Mutating a minibinder against a DUF4426 domain-containing protein

The target was a DUF4426 domain-containing protein from a Gammaproteobacteria bacterium.

Target sequence: MKHFVWISLLYSSQVYCQQVQNWKDYDIHYSTFSSKLIPVDVATAHNIVRAENRIIINVSIRKKEVPVSAEIRGTAFNLLSQEIELTFTEVREQQAIYYIASQIVNEKDTVSLQIFIKPKPEKDTYKLEFTRQYY

Starting binder: DDDDDDESEAFLRLYIALQNRPPLTEDVRSIFREYRDARLNDELSSELVEEFRELMQEMAGEYGFDIKDDKQFNQFYLLFILALGNLAEDQ

Predicted complex (target, then binder):
């Protein structure tokens, strides 16, 4: 019998402060990671270019425990305040709903992200802002 | 079909659990980092893929999601990297 030790600690890491923002009854989860981590078949199906200088930006919304769809638009800003529009694609796996965009990042750049999220039943739009450094 | 509903519910529990950022042991984080780095460098070995696949099957199985084929593997892997890709590092 294998021991399940992969979920053995109840403590959160201080390094991972707030990868979620709460708005009304929504939890808005977000993450960024290298485009090379996307499976090739998923990248092909959604026209995602896998490259060393491309990141994926993910947004996923739940109302309590229910995934919800949303209208999402966003902008990335580099250190020179150059503004680049993000195009989000909806990806559905089983009941899960993800919104992903890809963006070129330069070496040693800081990218600021401003993402506007309007869950389908809502009249209002939430603004999600965060910054990432890439090497 | 009704069998798909049971797997869909297990997948939803997994989706929620991963988004809540479960506490991971250093052993799990180390395997994830090794897999991630190998994937980024196009240097995946069959042994590392099998080790990582076994880890993912064990994690998914705790929530009732049984990874039986490559499609289900890719479904869970996508959940995993979307939720846990940031947990290893801010990259």
């Amino acid at each position: 019998m294998k021991h399940f030790v992969w979920i053995s600690l109840l403590y959160s890491s201080q390094v991972y402060c707030q990868q979620v923002q709460n708005w009304k009854d929504y939890d808005i989860h977000y993450s960024t990671f290298s485009s090379k981590l996307i499976p090739v078949d998923v990248a092909t199906a959604h026209n995602i270019v896998r490259a060393e200088n491309r990141i994926i930006i993910n947004v996923s919304i739940r109302k309590k425990e229910v995934p919800v769809s949303a209208e999402i638009r966003g902008t990335a800003f580099n250190l020179l305040s150059q503004e680049i529009e993000l195009t989000f694609t909806e990806v559905r796996e089983q009941q899960a709903i993800y919104y992903i965009a890809s963006q070129i990042v330069n070496e040693k750049d800081t990218v600021s992200l401003q993402i506007f999220i309007k869950p389908k039943p809502e009249k209002d739009t939430y603004k999600l802002e965060f910054t990432r450094q890439y090497y | 079909d009704d069998d798909d509903d049971d797997e869909s519910e297990a997948f939803l529990r997994l989706y929620i659990a991963l988004q809540n950022r479960p506490p991971l042991t250093e052993d799990v984080r180390s395997i994830f980092r090794e897999y991630r780095d190998a994937r980024l460098n196009d240097e995946l070995s069959s042994e590392l893929v099998e080790e990582f696949r076994e880890l993912m099957q064990e994690m998914a199985g705790e929530y009732g999601f049984d990874i039986k084929d490559d499609k289900q593997f890719n479904q869970f892997y996508l959940l995993f990297i979307l939720a846990l890709g940031n947990l290893a590092e801010d990259q």

All structures and binding outcomes here were predicted by computation, and none was measured.

1. The first trial applied Tyr15Phe/Gln19Met/Leu40Met to the starting binder, the initial incumbent. Tyr15 had hydrogen-bonded to target Ser60 and the Ile97 backbone, Gln19 to target Ser60 and Arg62, and Leu40 had lain against target Leu37. Next to the incumbent, the variant was predicted to bind far worse. Phe15 and Met19 kept some packing, and Met40 met target Ser34 and Lys36, but the binder shifted. Losing the polar groups that bonded to the target's strands probably contributed.

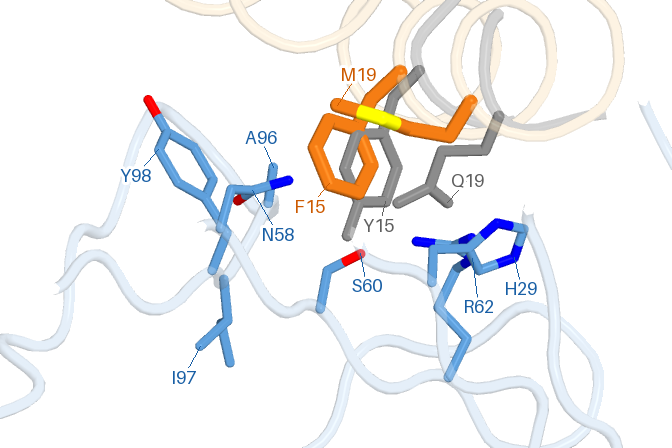
Tyr15Phe/Gln19Met near target His29, Ser60, Arg62 and Tyr98, with old side chains gray, new ones orange and target residues blue. Here and below, any dashes link polar atoms that lie close in one sampled model; the text counts only contacts that most of the models share.

2. In Thr25Ile/Ile81Phe/Asn86Tyr, the old residues had contacted target Val5 (Thr25), packed against target Phe33, Leu37 and Ile38 (Ile81), and grazed target Ser31 and Thr32 (Asn86). The combination was a predicted loss for binding. Ile25 had no lasting contact, Tyr86 hardly any, and Phe81 retained only target Leu37, suggesting that a ring fitted this hydrophobic patch less well.

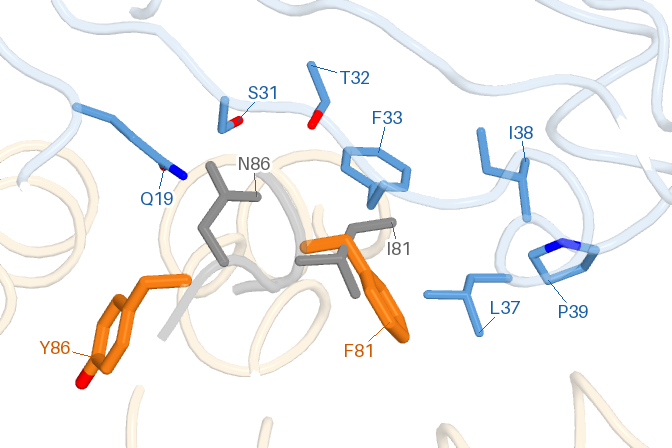
Asn86Tyr/Ile81Phe near target Thr32, Phe33, Leu37 and Ile38.

3. Arg21Gly/Leu40Glu replaced a loop arginine resting on target Gln19 and the leucine beside target Leu37. Predicted affinity stayed about level, and the incumbent stood. Gly21 lost its contact, while Glu40 still packed on target Leu37 and kept the backbone hydrogen bond to target Lys36, which needs no particular side chain.

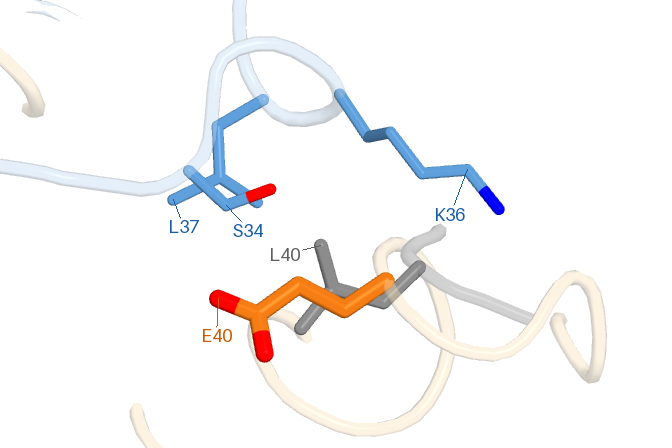
Leu40Glu near target Ser34, Lys36 and Leu37.

4. Phe11Leu/Leu78Arg altered a ring lying on target Glu93, Gln94 and Ala96, and a leucine skimming target Ile38 and Val42. The pair rendered the modelled binder much less sticky. No reliable pose emerged, so a smaller side chain at 11 and a charge near hydrophobic residues were only possible causes.

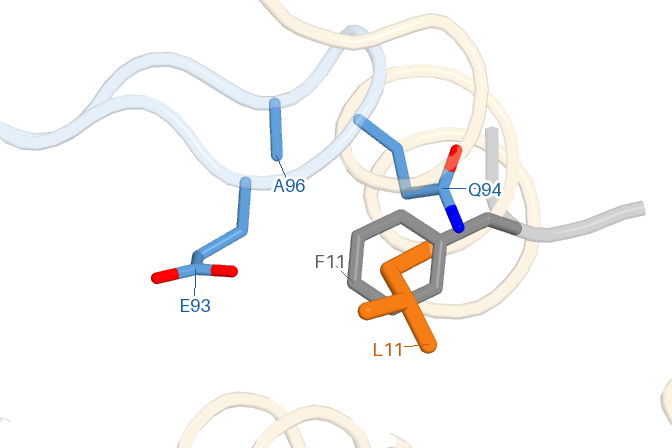
Phe11Leu, laid onto the earlier pose, near target Glu93, Gln94 and Ala96.

5. Asn20Asp/Asn86Asp turned two amides into carboxylates. Asn20 had hydrogen-bonded to target Arg62, whereas Asn86 had only brushed the target. Predicted engagement intensified, and this variant became the incumbent. In a shifted pose, Asp20 formed a salt bridge with target Arg62, and Asp86 packed against target Phe33 and made a backbone-to-backbone hydrogen bond with target Thr32. Charge pairing, anchoring of the loop, or both may have helped.

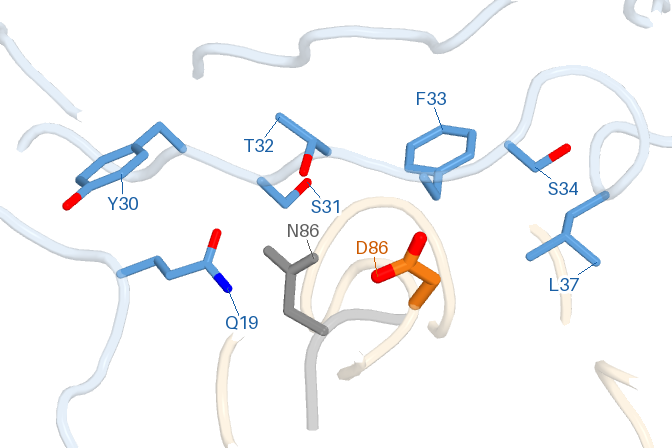
Asn86Asp near target Ser31, Thr32 and Phe33.

6. Leu12Tyr/Tyr15Ile/Ile16Gln changed the first helix, where Leu12 had touched target Pro67, Gln95 and Ala96, Tyr15 target Asn58, Ser60 and Tyr98, and Ile16 target Arg62 and Glu65. The variant was computed to bind far worse than the incumbent. Tyr12 kept the same partners and Gln16 hydrogen-bonded to target Glu65, but Ile15 scarcely reached the target. The pose moved and binder Phe11 left target Glu93, so the helix may have been poorly seated.

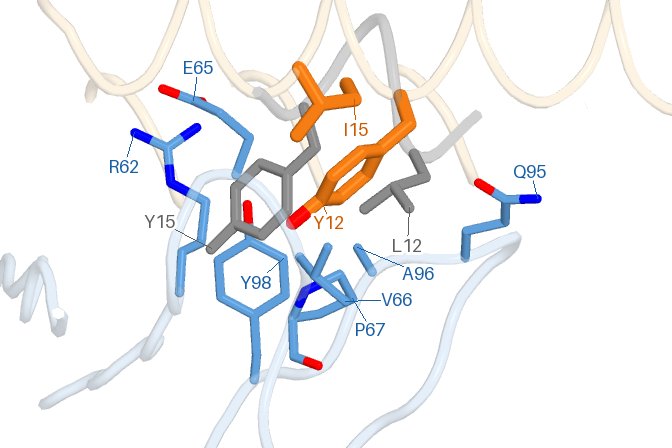
Leu12Tyr/Tyr15Ile near target Pro67, Gln95, Ala96 and Tyr98.

7. Ser8Arg/Tyr15Leu/Leu84Phe replaced two residues in marginal contact, along with the tyrosine hydrogen-bonded to target Asn58. The set was a predicted gain for binding and was carried forward. The binder shifted, Phe84 packed against target Gln18, and binder Tyr77 gained contact with target Leu37. Arg8 and Leu15 made only glancing contact. The new packing may explain the gain, and the tyrosine was evidently dispensable in this setting.

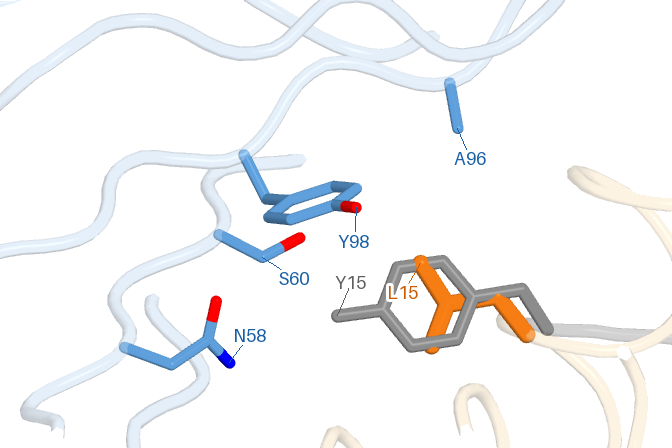
Tyr15Leu near target Asn58, Ser60, Ala96 and Tyr98.

8. In Ile16Val/Arg21Gly/Tyr35Phe, Ile16 had packed on target Arg62 and Glu65, Arg21 had bonded through its backbone to target Gln18, and Tyr35 had lacked a steady partner. Computed affinity was essentially unchanged, and the incumbent remained. Val16 still reached target Arg62 and Gly21 preserved the backbone bond, so the atoms removed apparently contributed little.

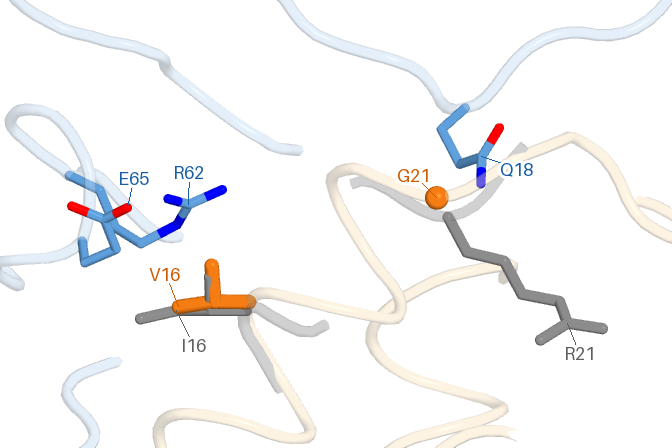
Ile16Val/Arg21Gly near target Gln18, Arg62 and Glu65.

9. Leu12Val/Gln19Leu/Asp20Trp altered the leucine on target Pro67, the glutamine bonded to target Ser60 and Arg62, and the aspartate paired with that arginine. The binder became much less sticky in the prediction. Val12 left target Pro67 as the pose changed, while Leu19 and Trp20 merely packed on target His29 and Arg62, respectively. Nonpolar contact seemed a poor substitute for the hydrogen bonds and salt bridge.

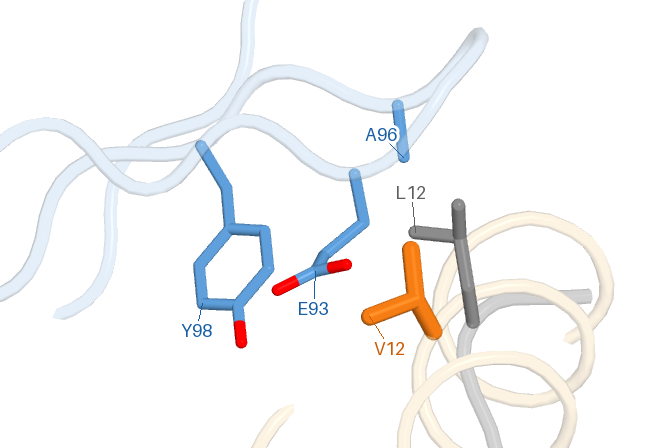
Leu12Val near target Glu93, Ala96 and Tyr98, with the old binder laid onto the new pose.

10. Phe73Arg/Gln75Ser changed a residue with no steady target contact and one that just reached target Gln94. Predicted engagement waned sharply, and no dependable pose was found. The old contacts did not explain this, though Phe73 may have supported the binder's own fold.

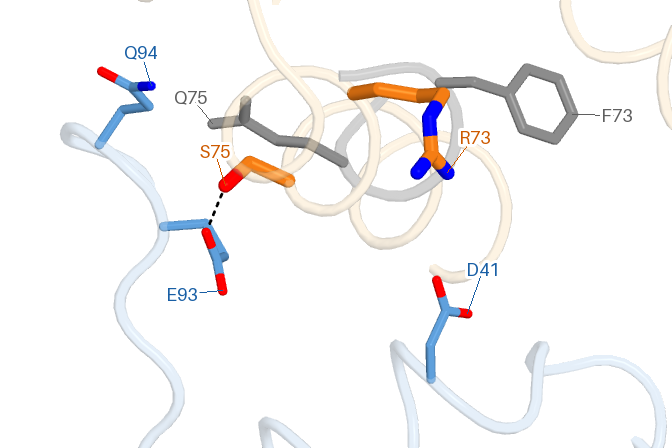
Gln75Ser/Phe73Arg near target Asp41, Glu93 and Gln94.

11. Arg39Trp/Tyr77Leu/Asp86Phe replaced Arg39 and Tyr77, both hydrogen-bonded to the backbone of target Leu37, and Asp86, which lay against target Thr32 and Phe33. The variant was expected to bind far worse, and its placement was uncertain. Removing those donors probably outweighed any relief of repulsion between binder Arg39 and target Arg50.

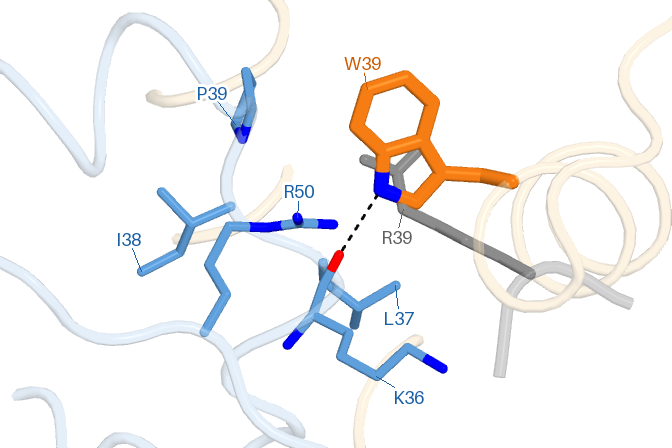
Arg39Trp near target Lys36, Leu37, Pro39 and Arg50.

12. Leu24Ile/Asp86Ile combined a loop position lacking steady contact with the aspartate at target Thr32 and Phe33. The pair was a large predicted loss. In the altered pose, Ile24 grazed target Gln14, and Ile86 lay on target Gln19 without the bond to Thr32. A hydrophobic residue at 86 may have favored a different placement of the loop.

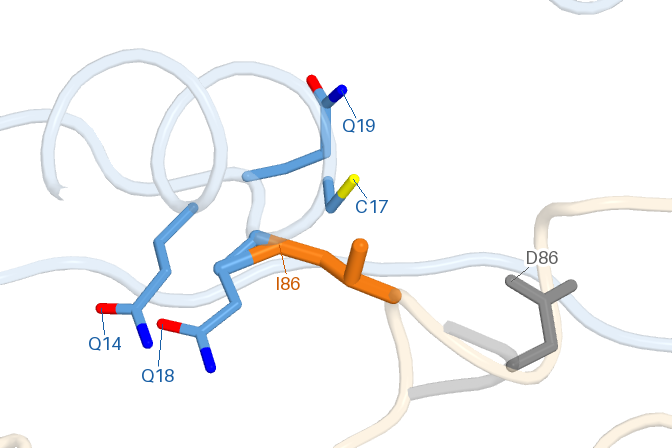
Asp86Ile near target Gln14, Gln18 and Gln19, with the old binder laid onto the new pose.

13. Phe11Lys/Pro22Arg removed the ring on target Glu93, Gln94 and Ala96, and a proline barely reaching target Gln18. Modelled affinity fell steeply. Lys11 kept only target Gln94, Arg22 found no stable partner, and the shifted binder lost its bond to target Thr32. As in trial 4, the flat aromatic surface seemed hard to replace, although neither trial isolated it.

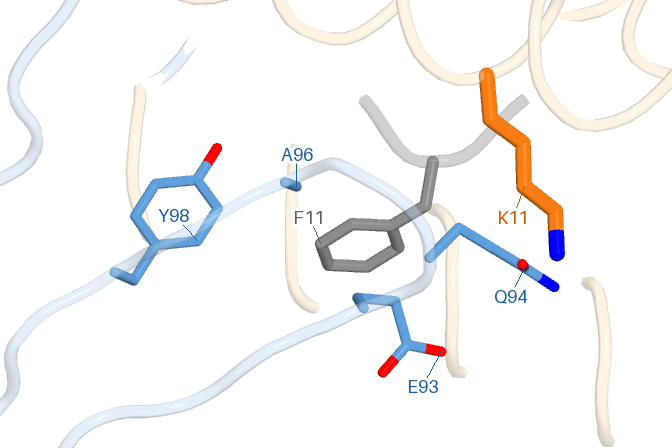
Phe11Lys near target Glu93, Gln94, Ala96 and Tyr98.

14. Leu24Phe/Ala83Phe enlarged a residue without steady contact and one lightly touching target Gln18. The mutations made the binder less sticky by prediction. Phe24 remained unengaged, and Phe83 packed on target His29 and Ser60, but binder Phe11 and Leu12 both left target Ala96. The added bulk may have displaced the first helix.

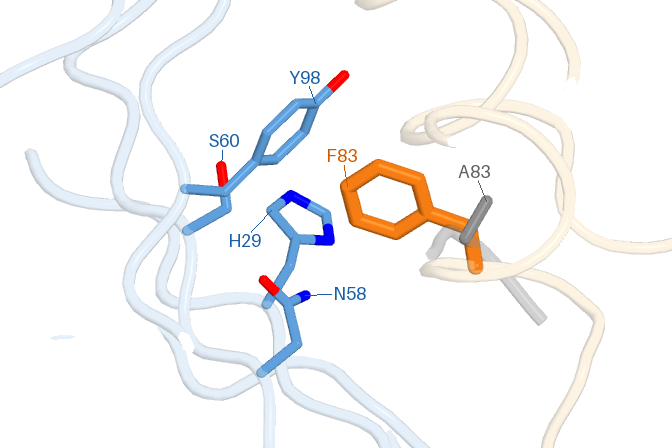
Ala83Phe near target His29, Asn58, Ser60 and Tyr98.

15. In Glu9His/Leu18Glu, Glu9 had skimmed target Gln95, and Leu18 had made a backbone hydrogen bond to target Gln18. Computed engagement weakened greatly. His9 hydrogen-bonded to target Gln95, and the Glu18 backbone to target Glu65. These bonds apparently failed to offset a shift that took binder Phe11 off target Glu93 and Ala96, and binder Leu12 off target Pro67.

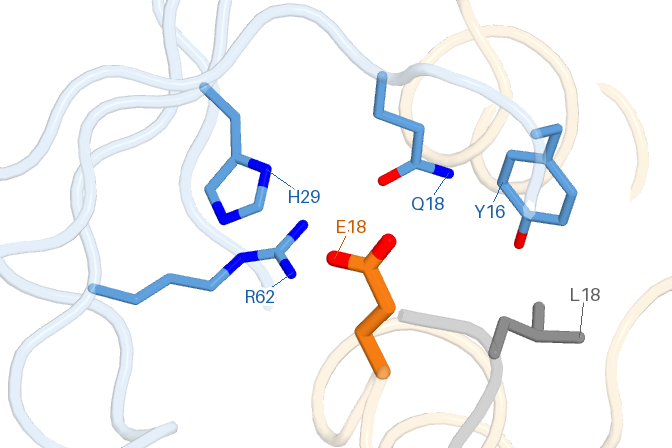
Leu18Glu near target Gln18, His29 and Arg62, with the old binder laid onto the new pose.

16. Gln19Ile/Leu78Ile changed the glutamine bonded to target Ser60 and Arg62, and the leucine on target Val42. The variant was predicted to bind far worse than the incumbent. Ile78 added contact with target Ile38 and Pro39, but Ile19 retained only packing on target His29. Like methionine and leucine before it, isoleucine could not supply the amide's hydrogen bonds, a likely common cause.

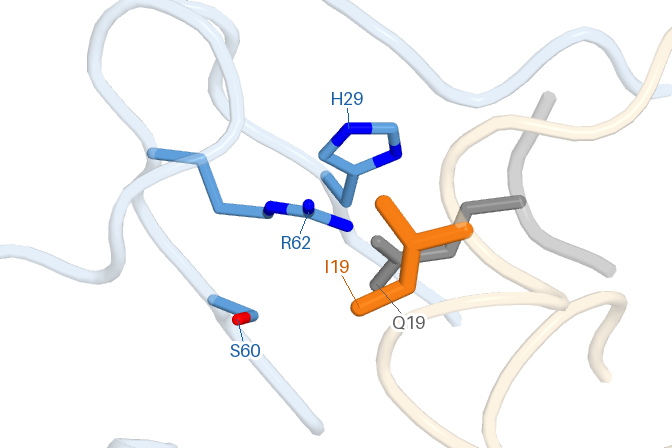
Gln19Ile near target His29, Ser60 and Arg62.

17. Ile16Val/Leu18Phe/Ala83Glu replaced the isoleucine on target Arg62 and Glu65, and two residues adjoining target Gln18. The set was a large computed loss. Glu83 formed a salt bridge with target Arg62 and a hydrogen bond with target Tyr98, yet the pose shifted, Phe18 lost contact, and binder Gln19 no longer bonded to target Ser60. Since Val16 had been tolerated in trial 8, the other two mutations were likelier causes.

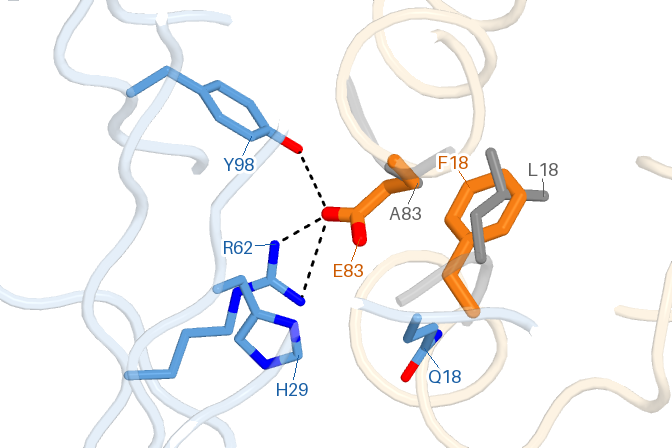
Ala83Glu/Leu18Phe near target Gln18, His29, Arg62 and Tyr98.

18. In Pro22Glu/Arg36Leu/Gly85Ser, Pro22 had brushed target Gln18, Arg36 had rested on target Leu37, and Gly85 had skirted target Ser31 to Phe33. Predicted affinity dropped markedly. Glu22 had no steady partner, Leu36 kept its contact, and Ser85 hydrogen-bonded to target Ser31 and Asn58. Binder Phe11 and Leu12, however, slid off target Ala96, perhaps because replacing proline and glycine reshaped the loops.

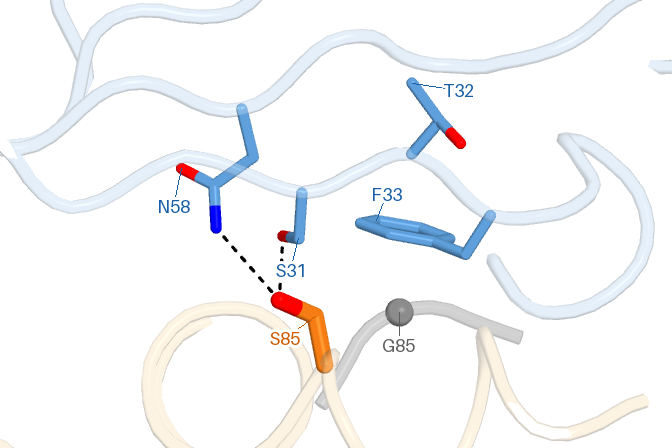
Gly85Ser near target Ser31, Thr32, Phe33 and Asn58.

19. Glu7Asp/Ile16Val/Asn74Thr modestly trimmed or reshaped residues near target Gln94, Arg62 and Pro39, respectively. The modelled binder was no more or less sticky, and the incumbent was kept. Each new side chain stayed near that partner, though Val16 lost target Glu65, suggesting that these positions tolerated conservative changes.

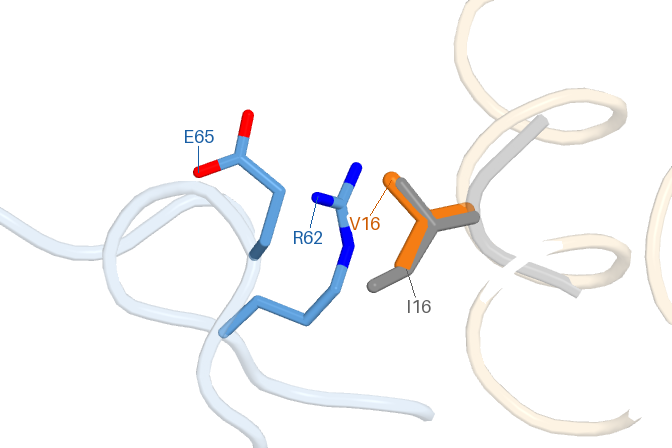
Ile16Val near target Arg62 and Glu65.

The best design overall came from trial 7 and carried Ser8Arg/Tyr15Leu/Asn20Asp/Leu84Phe/Asn86Asp. It was predicted to bind better than the starting binder, with a confidently modelled interface.

Final binder: DDDDDDEREAFLRLLIALQDRPPLTEDVRSIFREYRDARLNDELSSELVEEFRELMQEMAGEYGFDIKDDKQFNQFYLLFILAFGDLAEDQ

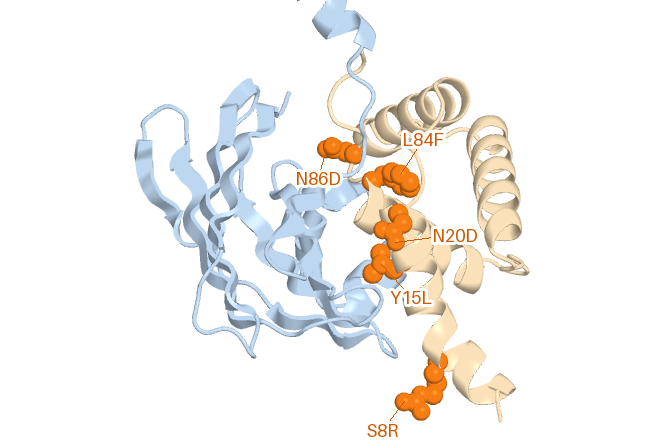
The final complex, with the target pale blue, the binder pale orange and side chains differing from the start as orange spheres.

Because mutations always came in groups, the preferences at single positions remained inferences. On the binder's first helix, the predictions favored an aromatic ring at 11 against target Glu93, Gln94 and Ala96, and leucine at 12 against target Pro67. They also favored glutamine at 19 for target Ser60 and Arg62, and a carboxylate at 20 for that arginine.

Elsewhere, the favored design held the backbone of target Leu37 with Arg39 and Tyr77, covered target Phe33 with aliphatic Ile81 and Leu82, laid Phe84 on target Gln18, and placed Asp86 beside target Thr32. Binder positions 7, 16, 21, 35, 40 and 74 appeared more tolerant. The predictions disfavored nonpolar residues at 19 and 86, larger residues at 83, replacement of Pro22, and new contacts gained at the cost of unseating Phe11 and Leu12.